Biochemist: The target is a DUF11 domain-containing protein from Bacillus.

Target sequence: NVSVSITYPTTLTNNGNTLASNVIFTDISPTGTTFMPNSVTVNGNTLPNSNPASGIAIDPINPNTSATISFQVIVNSIPSPNPIPNQSNTAYQYVIDPNLPPASANALSNVI

Starting binder: MKKLFEFTIENSILDEDGKELYRPISTQFVFEDEDGNIIPEEKEEEAIPAEELEKYLEEKLKENQ

Structure prediction before any mutation:
Amino acid sequence: NVSVSITYPTTLTNNGNTLASNVIFTDISPTGTTFMPNSVTVNGNTLPNSNPASGIAIDPINPNTSATISFQVIVNSIPSPNPIPNQSNTAYQYVIDPNLPPASANALSNVI
Amino acid sequence: MKKLFEFTIENSILDEDGKELYRPISTQFVFEDEDGNIIPEEKEEEAIPAEELEKYLEEKLKENQ
């Protein structure tokens, strides 16, 4: 059996002039990995019984601030052709014009 | 163009000792042109490329065999 643990910290930074709200971070564990239960932290605080694959709600992110999410997985095997394909998605909303509905966006991490 | 919004996602992968093995960065921008059109753009970069991650996993998987 092969087991190697790795940690996935993610930093979300709002460098805009308006609030990022309704923020949901999602990360589906790649083939060959197993999510470590109860390993999720948000801004350094453990978030028990949460799973990035199901979405993790993040408090609104003010302009010029950041939020940090961290979790761990166990790597059981290296898939081919990519060693560990992983892509996160952060869904969020922001308001450019207060007379209009909020805009929605999704920020994706790079795929290895 | 006028920048209306900027949001950055920085993902890291750490080994068991906390050393960064891979760090991709994605930044989303929203611009407004002179005609009032809203133009989203995305920029991607790699602060630390994946070669070290690949070496680390190969070494650790050998050690645990």
């Amino acid at each position: 059996n092969v087991s190697v643990s790795i940690t996935y910290p993610t930093t979300l930074t709002n460098n805009g002039n308006t609030l990022a709200s309704n923020v949901i971070f999602t990360d589906i564990s790649p083939t060959g990995t197993t999510f470590m239960p109860n390993s999720v932290t948000v801004n350094g605080n453990t978030l028990p019984n949460s799973n990035p694959a199901s979405g993790i709600a993040i408090d609104p992110i003010n302009p010029n601030t950041s939020a940090t999410i961290s979790f761990q997985v166990i790597v059981n095997s290296i898939p081919s052709p990519n060693p560990i394909p992983n892509q996160s998605n952060t869904a969020y909303q922001y308001v450019i014009d207060p007379n209009l509905p909020p805009a929605s966006a999704n920020a994706l991490s790079n795929v290895i | 163009m006028k920048k209306l919004f900027e949001f950055t996602i920085e993902n890291s992968i750490l080994d068991e000792d906390g050393k960064e093995l891979y760090r991709p960065i994605s930044t989303q921008f929203v611009f407004e042109d002179e005609d009032g059109n809203i133009i989203p753009e995305e920029k991607e970069e790699e602060a630390i490329p994946a070669e070290e991650l690949e070496k680390y996993l190969e070494e650790k998987l050998k050690e645990n065999q």

Structural biologist: Every structure and every effect on binding here is computed, not measured.

Biochemist: With the starting binder as the template, how do you rate F7L+E42P+K60L for affinity?

Structural biologist: Strongly negative, by prediction. In the template, Phe7 sits on the binder's first strand against target Leu12, Thr13, Asn14, Ala20, Ile61 and Tyr92. Binder Glu42 grazes target Leu108, and Lys60, on the helix, touches target Val4. The variant has no reliable placement. A smaller side chain at 7 or a proline in the third strand could be responsible.

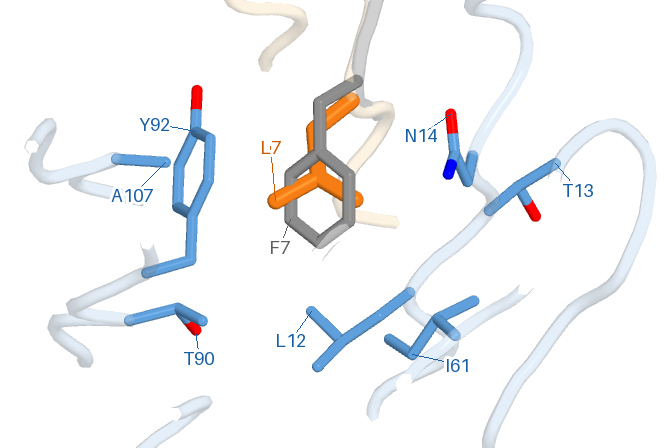
F7L near target Leu12, Ile61 and Tyr92, with the old side chain gray, the new one orange and target residues blue. In every panel, a dashed line is a polar contact in that particular model; only those that persist from model to model count as bonds in the text.

Biochemist: Does E6D+I9Q+I25L bring stronger binding than the template?

Structural biologist: No, predicted binding weakens sharply. Binder Glu6 pairs its backbone with target Asn15 and Gly16, Ile9 rests on target Leu12 and Ala107, and Ile25 has no consistent contact. The new complex is too uncertain to read. Aspartate suits strands poorly and glutamine brings polarity to a greasy spot, so either may hurt.

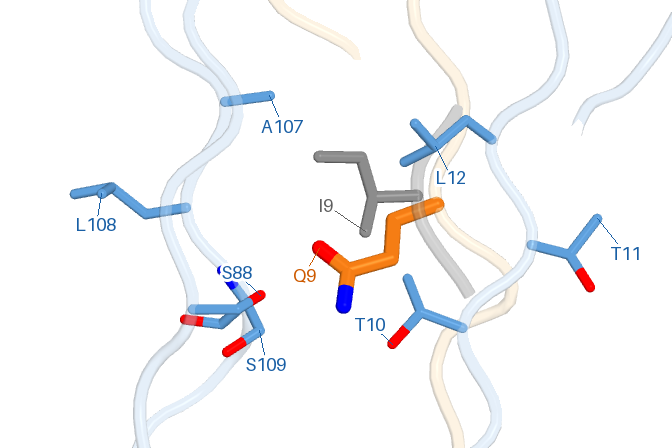
I9Q, laid onto the earlier design's pose, near target Leu12 and Ala107.

Biochemist: Can I order E10I without worrying about losing binding?

Structural biologist: Yes, predicted binding holds steady. Binder residue 10 hydrogen-bonds to target Thr11 backbone to backbone, which isoleucine does just as glutamate does. With no gain, the template stays.

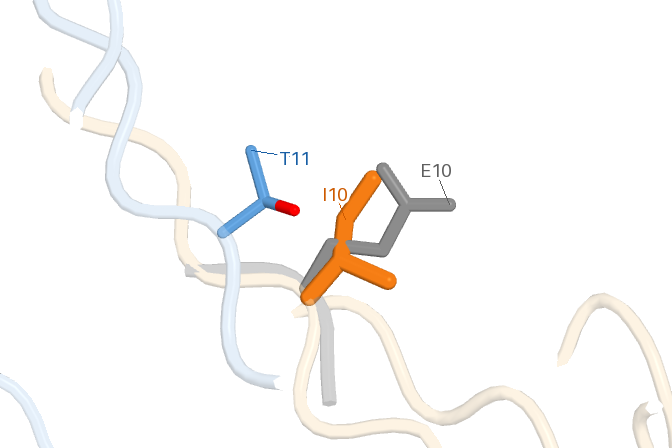
E10I beside target Thr11.

Biochemist: Does E6H raise, lower or preserve binding?

Structural biologist: It lowers it in the prediction, leaving no trustworthy pose. Besides its backbone bonds, binder Glu6 lies against target Asn15. Histidine could in principle make the same backbone bonds, so the side chain seems to matter, though the contacts don't show why.

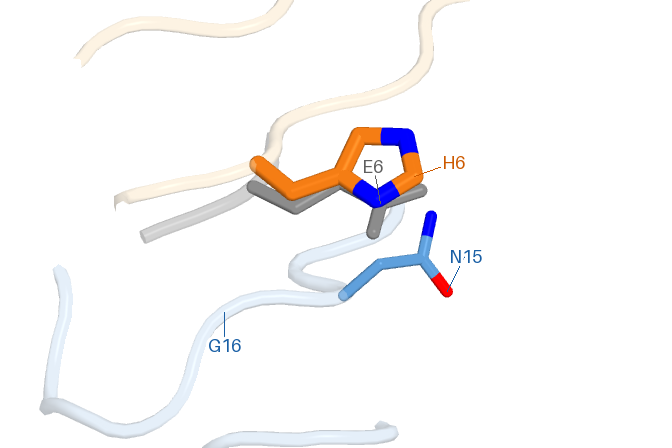
E6H beside target Asn15 and Gly16.

Biochemist: Does F7E do anything to binding at all?

Structural biologist: Yes, it is predicted to weaken it, and the binder's position becomes uncertain. The ring of binder Phe7 covers target Leu12, Ile61 and Tyr92. Glutamate probably fails to fill that space and brings a charge that is costly to bury.

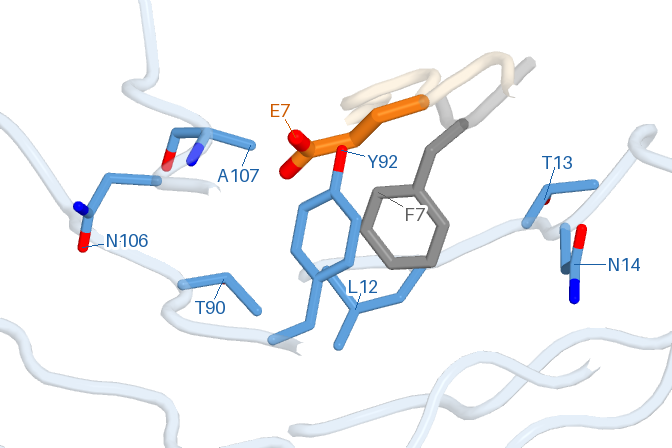
F7E, laid onto the earlier design's pose, near target Leu12 and Tyr92.

Biochemist: How would you rate E10M+E16L+Y22F?

Structural biologist: Negative, most likely. Binder Met10 keeps the backbone bond to target Thr11 and adds packing there. Loop residue 16, which brushes target Val4 and Ser5, now brushes only Ser5, and Phe22 meets target Ile112 as tyrosine does. Elsewhere, binder Leu4 and Phe7 gain contacts while Tyr56 leaves target Val4. These shifts don't clearly explain the drop.

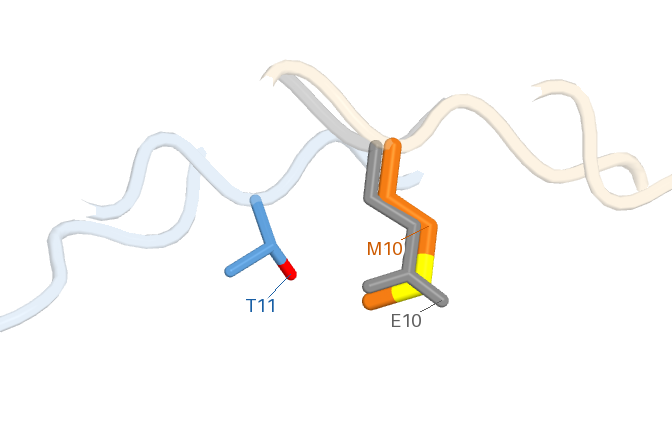
E10M beside target Thr11.

Biochemist: Does L4E+N11Q+E58R bind more strongly than the template?

Structural biologist: No, modelled binding weakens, with no dependable pose. In the template, binder Leu4 leans on target Ile96, Asn11 hydrogen-bonds to target Thr10, and Glu58 skims target Ile78. A charge beside Ile96 is a plausible cost, but the substitutions can't be separated.

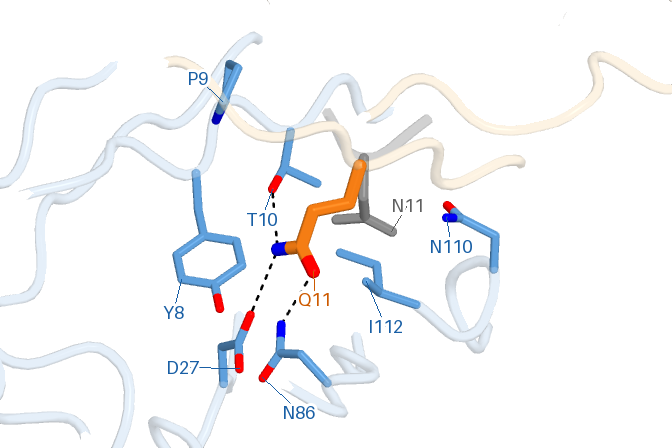
N11Q near target Tyr8, Pro9 and Thr10.

Biochemist: Could I order N11V without losing binding?

Structural biologist: Yes, it is expected to hold. Binder Val11 gives up the hydrogen bond to target Thr10 but still sits against it. Binder Phe7 also picks up target Thr90 and Ala107, and Tyr56 reaches target Ile6. The hydrogen bond looks dispensable, perhaps offset by packing.

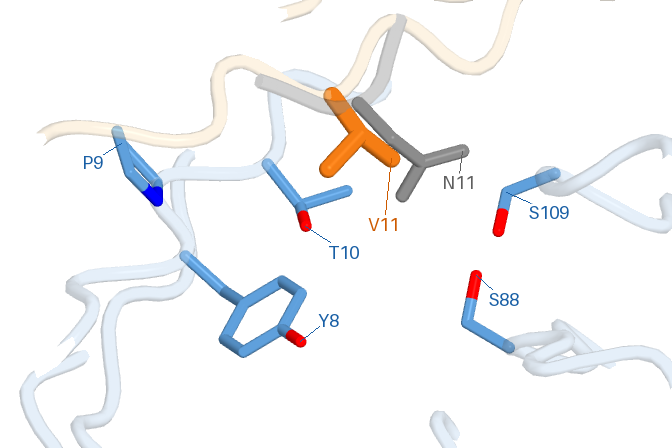
N11V near target Thr10 and Ser109.

Biochemist: Does F5V+E6L+E42Y raise, lower or preserve binding?

Structural biologist: It lowers predicted binding, and the model cannot settle on a placement. Binder Phe5 spans target Asn14, Gly16, Thr18, Tyr92 and Tyr94, a surface valine is probably too short to cover. But Glu6 is also replaced, which is unfavorable with histidine alone, and Tyr42 adds bulk where glutamate grazes target Leu108.

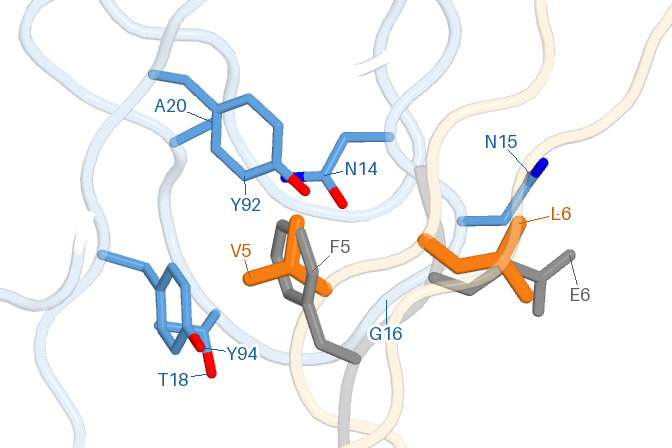
F5V and E6L near target Asn15, Tyr92 and Tyr94.

Biochemist: Does S12P+Y56F+K60E do anything to binding?

Structural biologist: Not really, it is computed as neutral. Binder Pro12 stays against target Pro9 but loses serine's backbone hydrogen bond to it, consistent with proline having no amide hydrogen. On the helix, Phe56 and Glu60 still touch target Val4, suggesting that neither the hydroxyl nor the positive charge is essential.

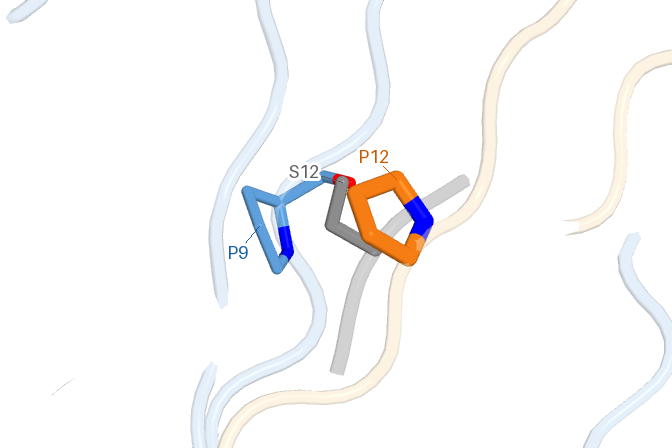
S12P beside target Pro9.

Biochemist: What is your rating of F7E+I9T+Q28K?

Structural biologist: Very negative in the prediction, with no credible pose. F7E is unfavorable alone. Here, threonine also offers target Leu12 and Ala107 less nonpolar surface than binder Ile9, and lysine replaces Gln28, which hydrogen-bonds to target Tyr92 and the Asn106 backbone. Either may deepen the loss.

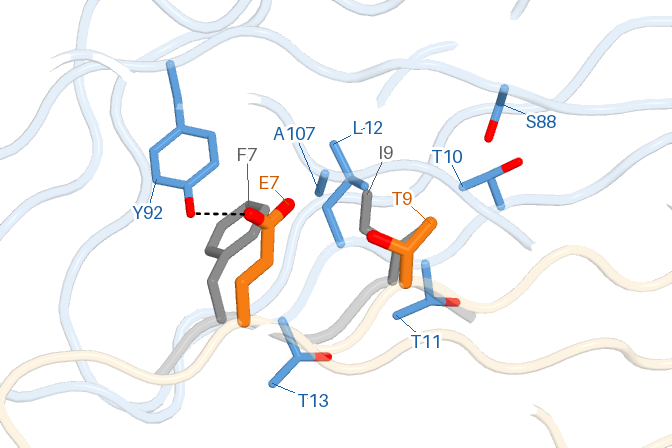
F7E and I9T near target Leu12, Tyr92 and Ala107.

Biochemist: Does F5H+E10Q+I13L strengthen binding?

Structural biologist: No, predicted binding matches the template. Binder His5 covers less than phenylalanine but stays on target Tyr92 and Tyr94 and hydrogen-bonds to Tyr92, so a polar ring seems tolerable. Gln10 keeps its backbone bond, and Leu13, like isoleucine, contacts target Ile6 and Tyr8. Binder Phe7 and Ile9 gain contacts while Ser26 and Val30 lose some.

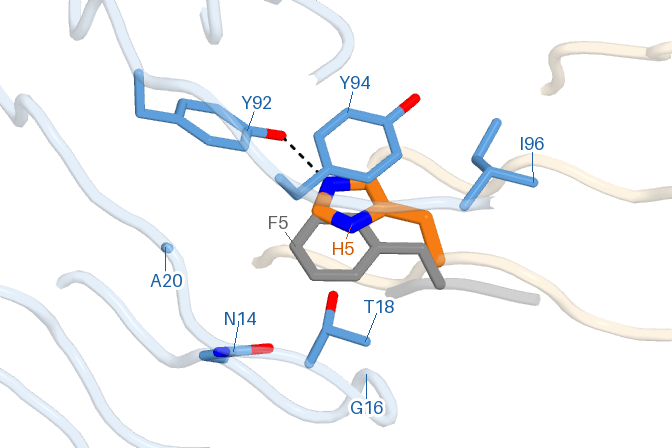
F5H near target Tyr92 and Tyr94.

Biochemist: Can I order E54K without risking binding?

Structural biologist: Yes, modelled binding is about the same. Glutamate and lysine at this binder helix position both rest on target Pro83, presumably through their carbon chains, so the sign of the charge appears unimportant.

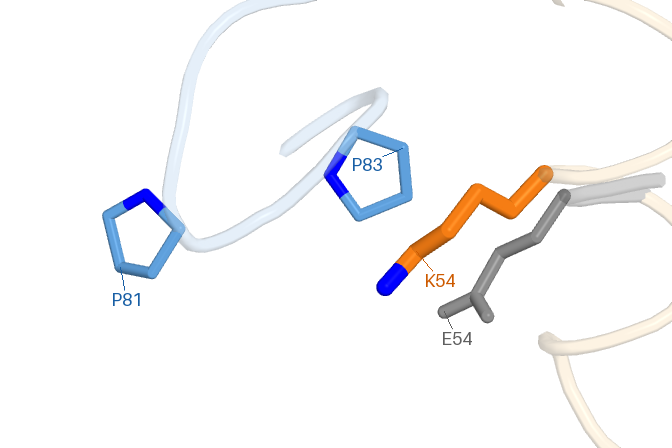
E54K near target Pro81 and Pro83.

Biochemist: Would L4K raise, lower or preserve binding?

Structural biologist: Lower it, by prediction. Binder Lys4 still reaches target Ile96, and binder Ile38 joins it there, so no lost contact explains this. Leucine may simply be the better partner for a hydrophobic side chain, which would also fit the design containing L4E.

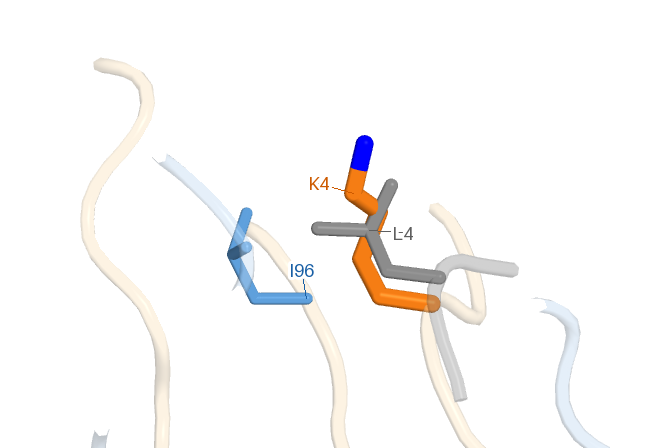
L4K beside target Ile96.

Biochemist: Does P24K have any effect on binding?

Structural biologist: Yes, it is predicted to strengthen it greatly, and this design becomes the template. Pro24, on the binder's second strand, sits against target Asn110, whereas lysine only skims Ser109 and Asn110. Binder Leu53 gains target Ile84, and Ser26 loses its hydrogen bond to the target Leu108 backbone. That hardly explains so large a gain. Removing proline may let the strand take a more regular shape.

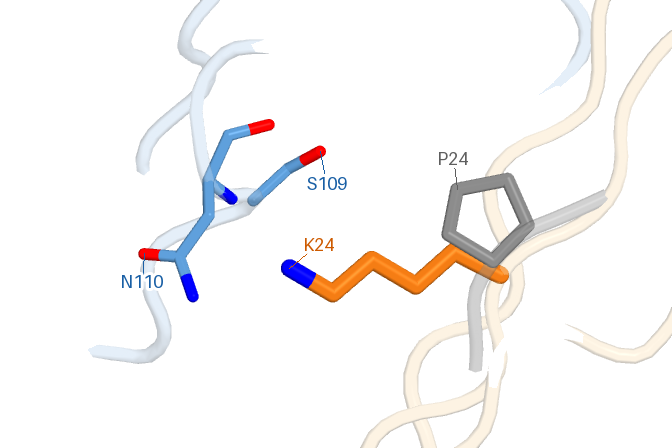
P24K beside target Ser109 and Asn110.

Biochemist: How do you rate L61F on this template?

Structural biologist: Null, most likely. Binder Leu61 touches target Ser77 and Ile78, and phenylalanine extends that to Val2, Val4, Val75 and Asn76. However, binder Leu53 loses target Ile84 and Glu58 loses Ile78. The larger ring may just trade contacts along the helix, and leucine stays.

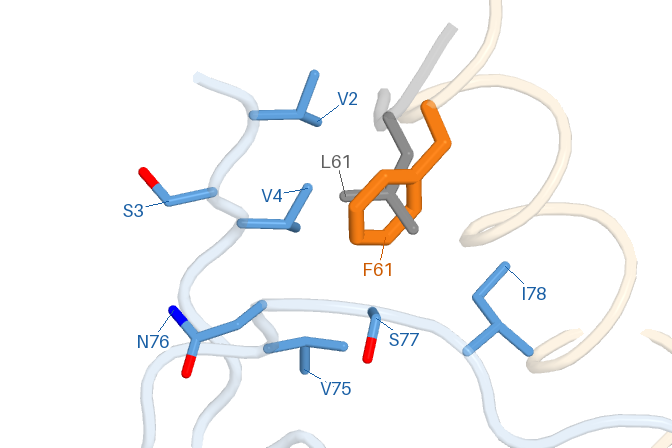
L61F among target Val2, Val4, Val75 and Ile78.

Biochemist: Does F5Q+L14F+L61P bring stronger binding?

Structural biologist: No, computed binding weakens. Binder Gln5 hydrogen-bonds to target Tyr92 and touches Tyr94 but gives up the rest of the ring's coverage. Phe14 keeps its backbone bond to target Thr7 and its contact with Pro9, yet no longer packs against Thr7. Pro61 has no lasting contact and may disrupt the helix, where Leu53 and Glu58 also lose their partners. Binder Tyr22 gains target Val111, but the losses seem to dominate.

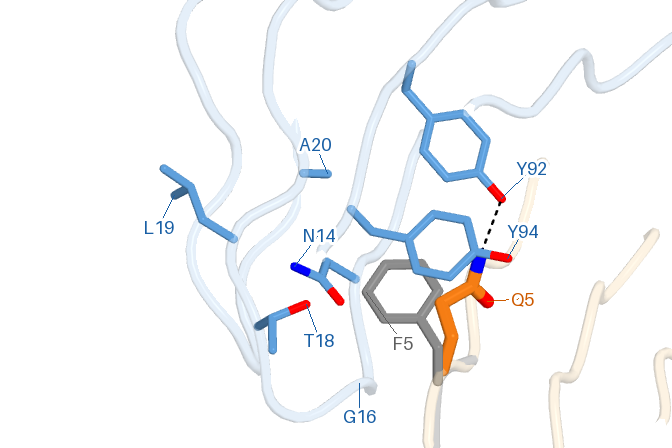
F5Q near target Asn14, Tyr92 and Tyr94.

Biochemist: Can I order I13V+Q28H+E54L without losing binding?

Structural biologist: Yes, predicted binding improves, and all three substitutions are kept. Binder Val13 retains target Ile6 and Tyr8. His28 trades glutamine's hydrogen bonds to target Tyr92 and Asn106 for one to the Leu108 backbone, and lies against Ala107 and Leu108. Leu54 gives target Pro83 a nonpolar partner. Binder Phe5 takes over target Ala20 from Phe7, which gains Thr90, while binder Tyr22 gains target Val111 and Leu53 loses target Ile84. No substitution can be credited alone.

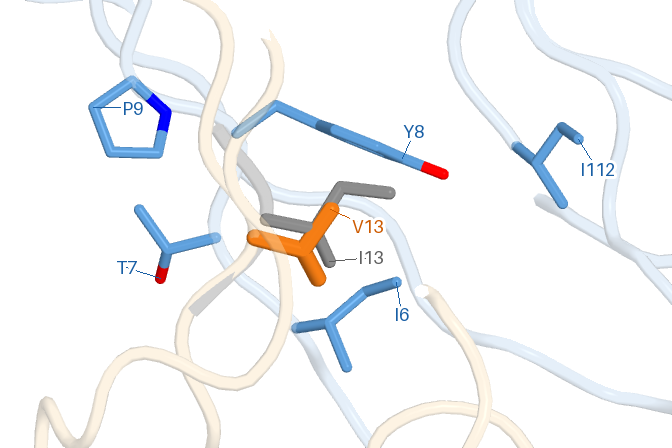
I13V near target Ile6 and Tyr8.

Biochemist: Which design is best overall?

Structural biologist: That one, carrying I13V+P24K+Q28H+E54L. It is predicted to bind far better than the starting binder, with a confidently modelled interface.

Final binder: MKKLFEFTIENSVLDEDGKELYRKISTHFVFEDEDGNIIPEEKEEEAIPAEELLKYLEEKLKENQ

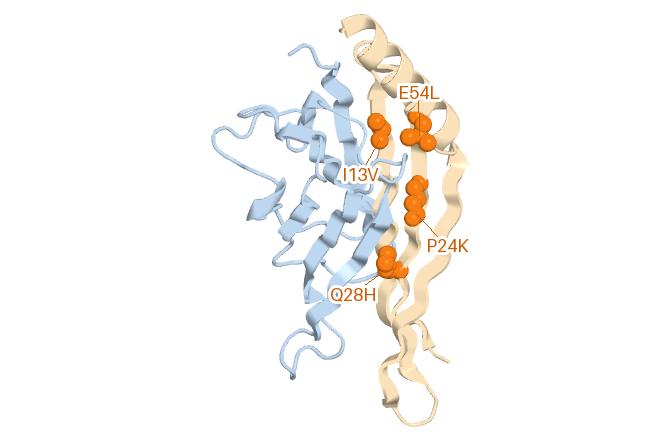
The final complex, with the target pale blue, the binder pale orange and the side chains that differ from the start as orange spheres.

Biochemist: So what does this target want from a binder?

Structural biologist: The predictions favor a first strand that pairs its backbone with the target from Thr7 to Gly16. Along that binder strand, they favor leucine at 4 against target Ile96, a ring at 5 over target Tyr92 and Tyr94, glutamate at 6, and phenylalanine at 7 against target Leu12 and Ile61. Aliphatic side chains appear to suit binder positions 9 and 13, while 10 accepts varied ones.

On the binder's second strand, lysine in place of proline at 24 gives the largest predicted gain, and in the final model it hydrogen-bonds to the target Asn110 backbone. His28 and Leu54 are favored as a set with Val13. The helix covers target Val4, Ile78 and Pro83 with largely nonpolar contacts, and extra bulk at 61 brings no predicted benefit.

The predictions argue against charge at binder positions 4 and 7, histidine at 6 and proline at 24. Less certainly, because these come only in combination, they disfavor losing the ring at 5, a polar residue at 9 and proline at 61.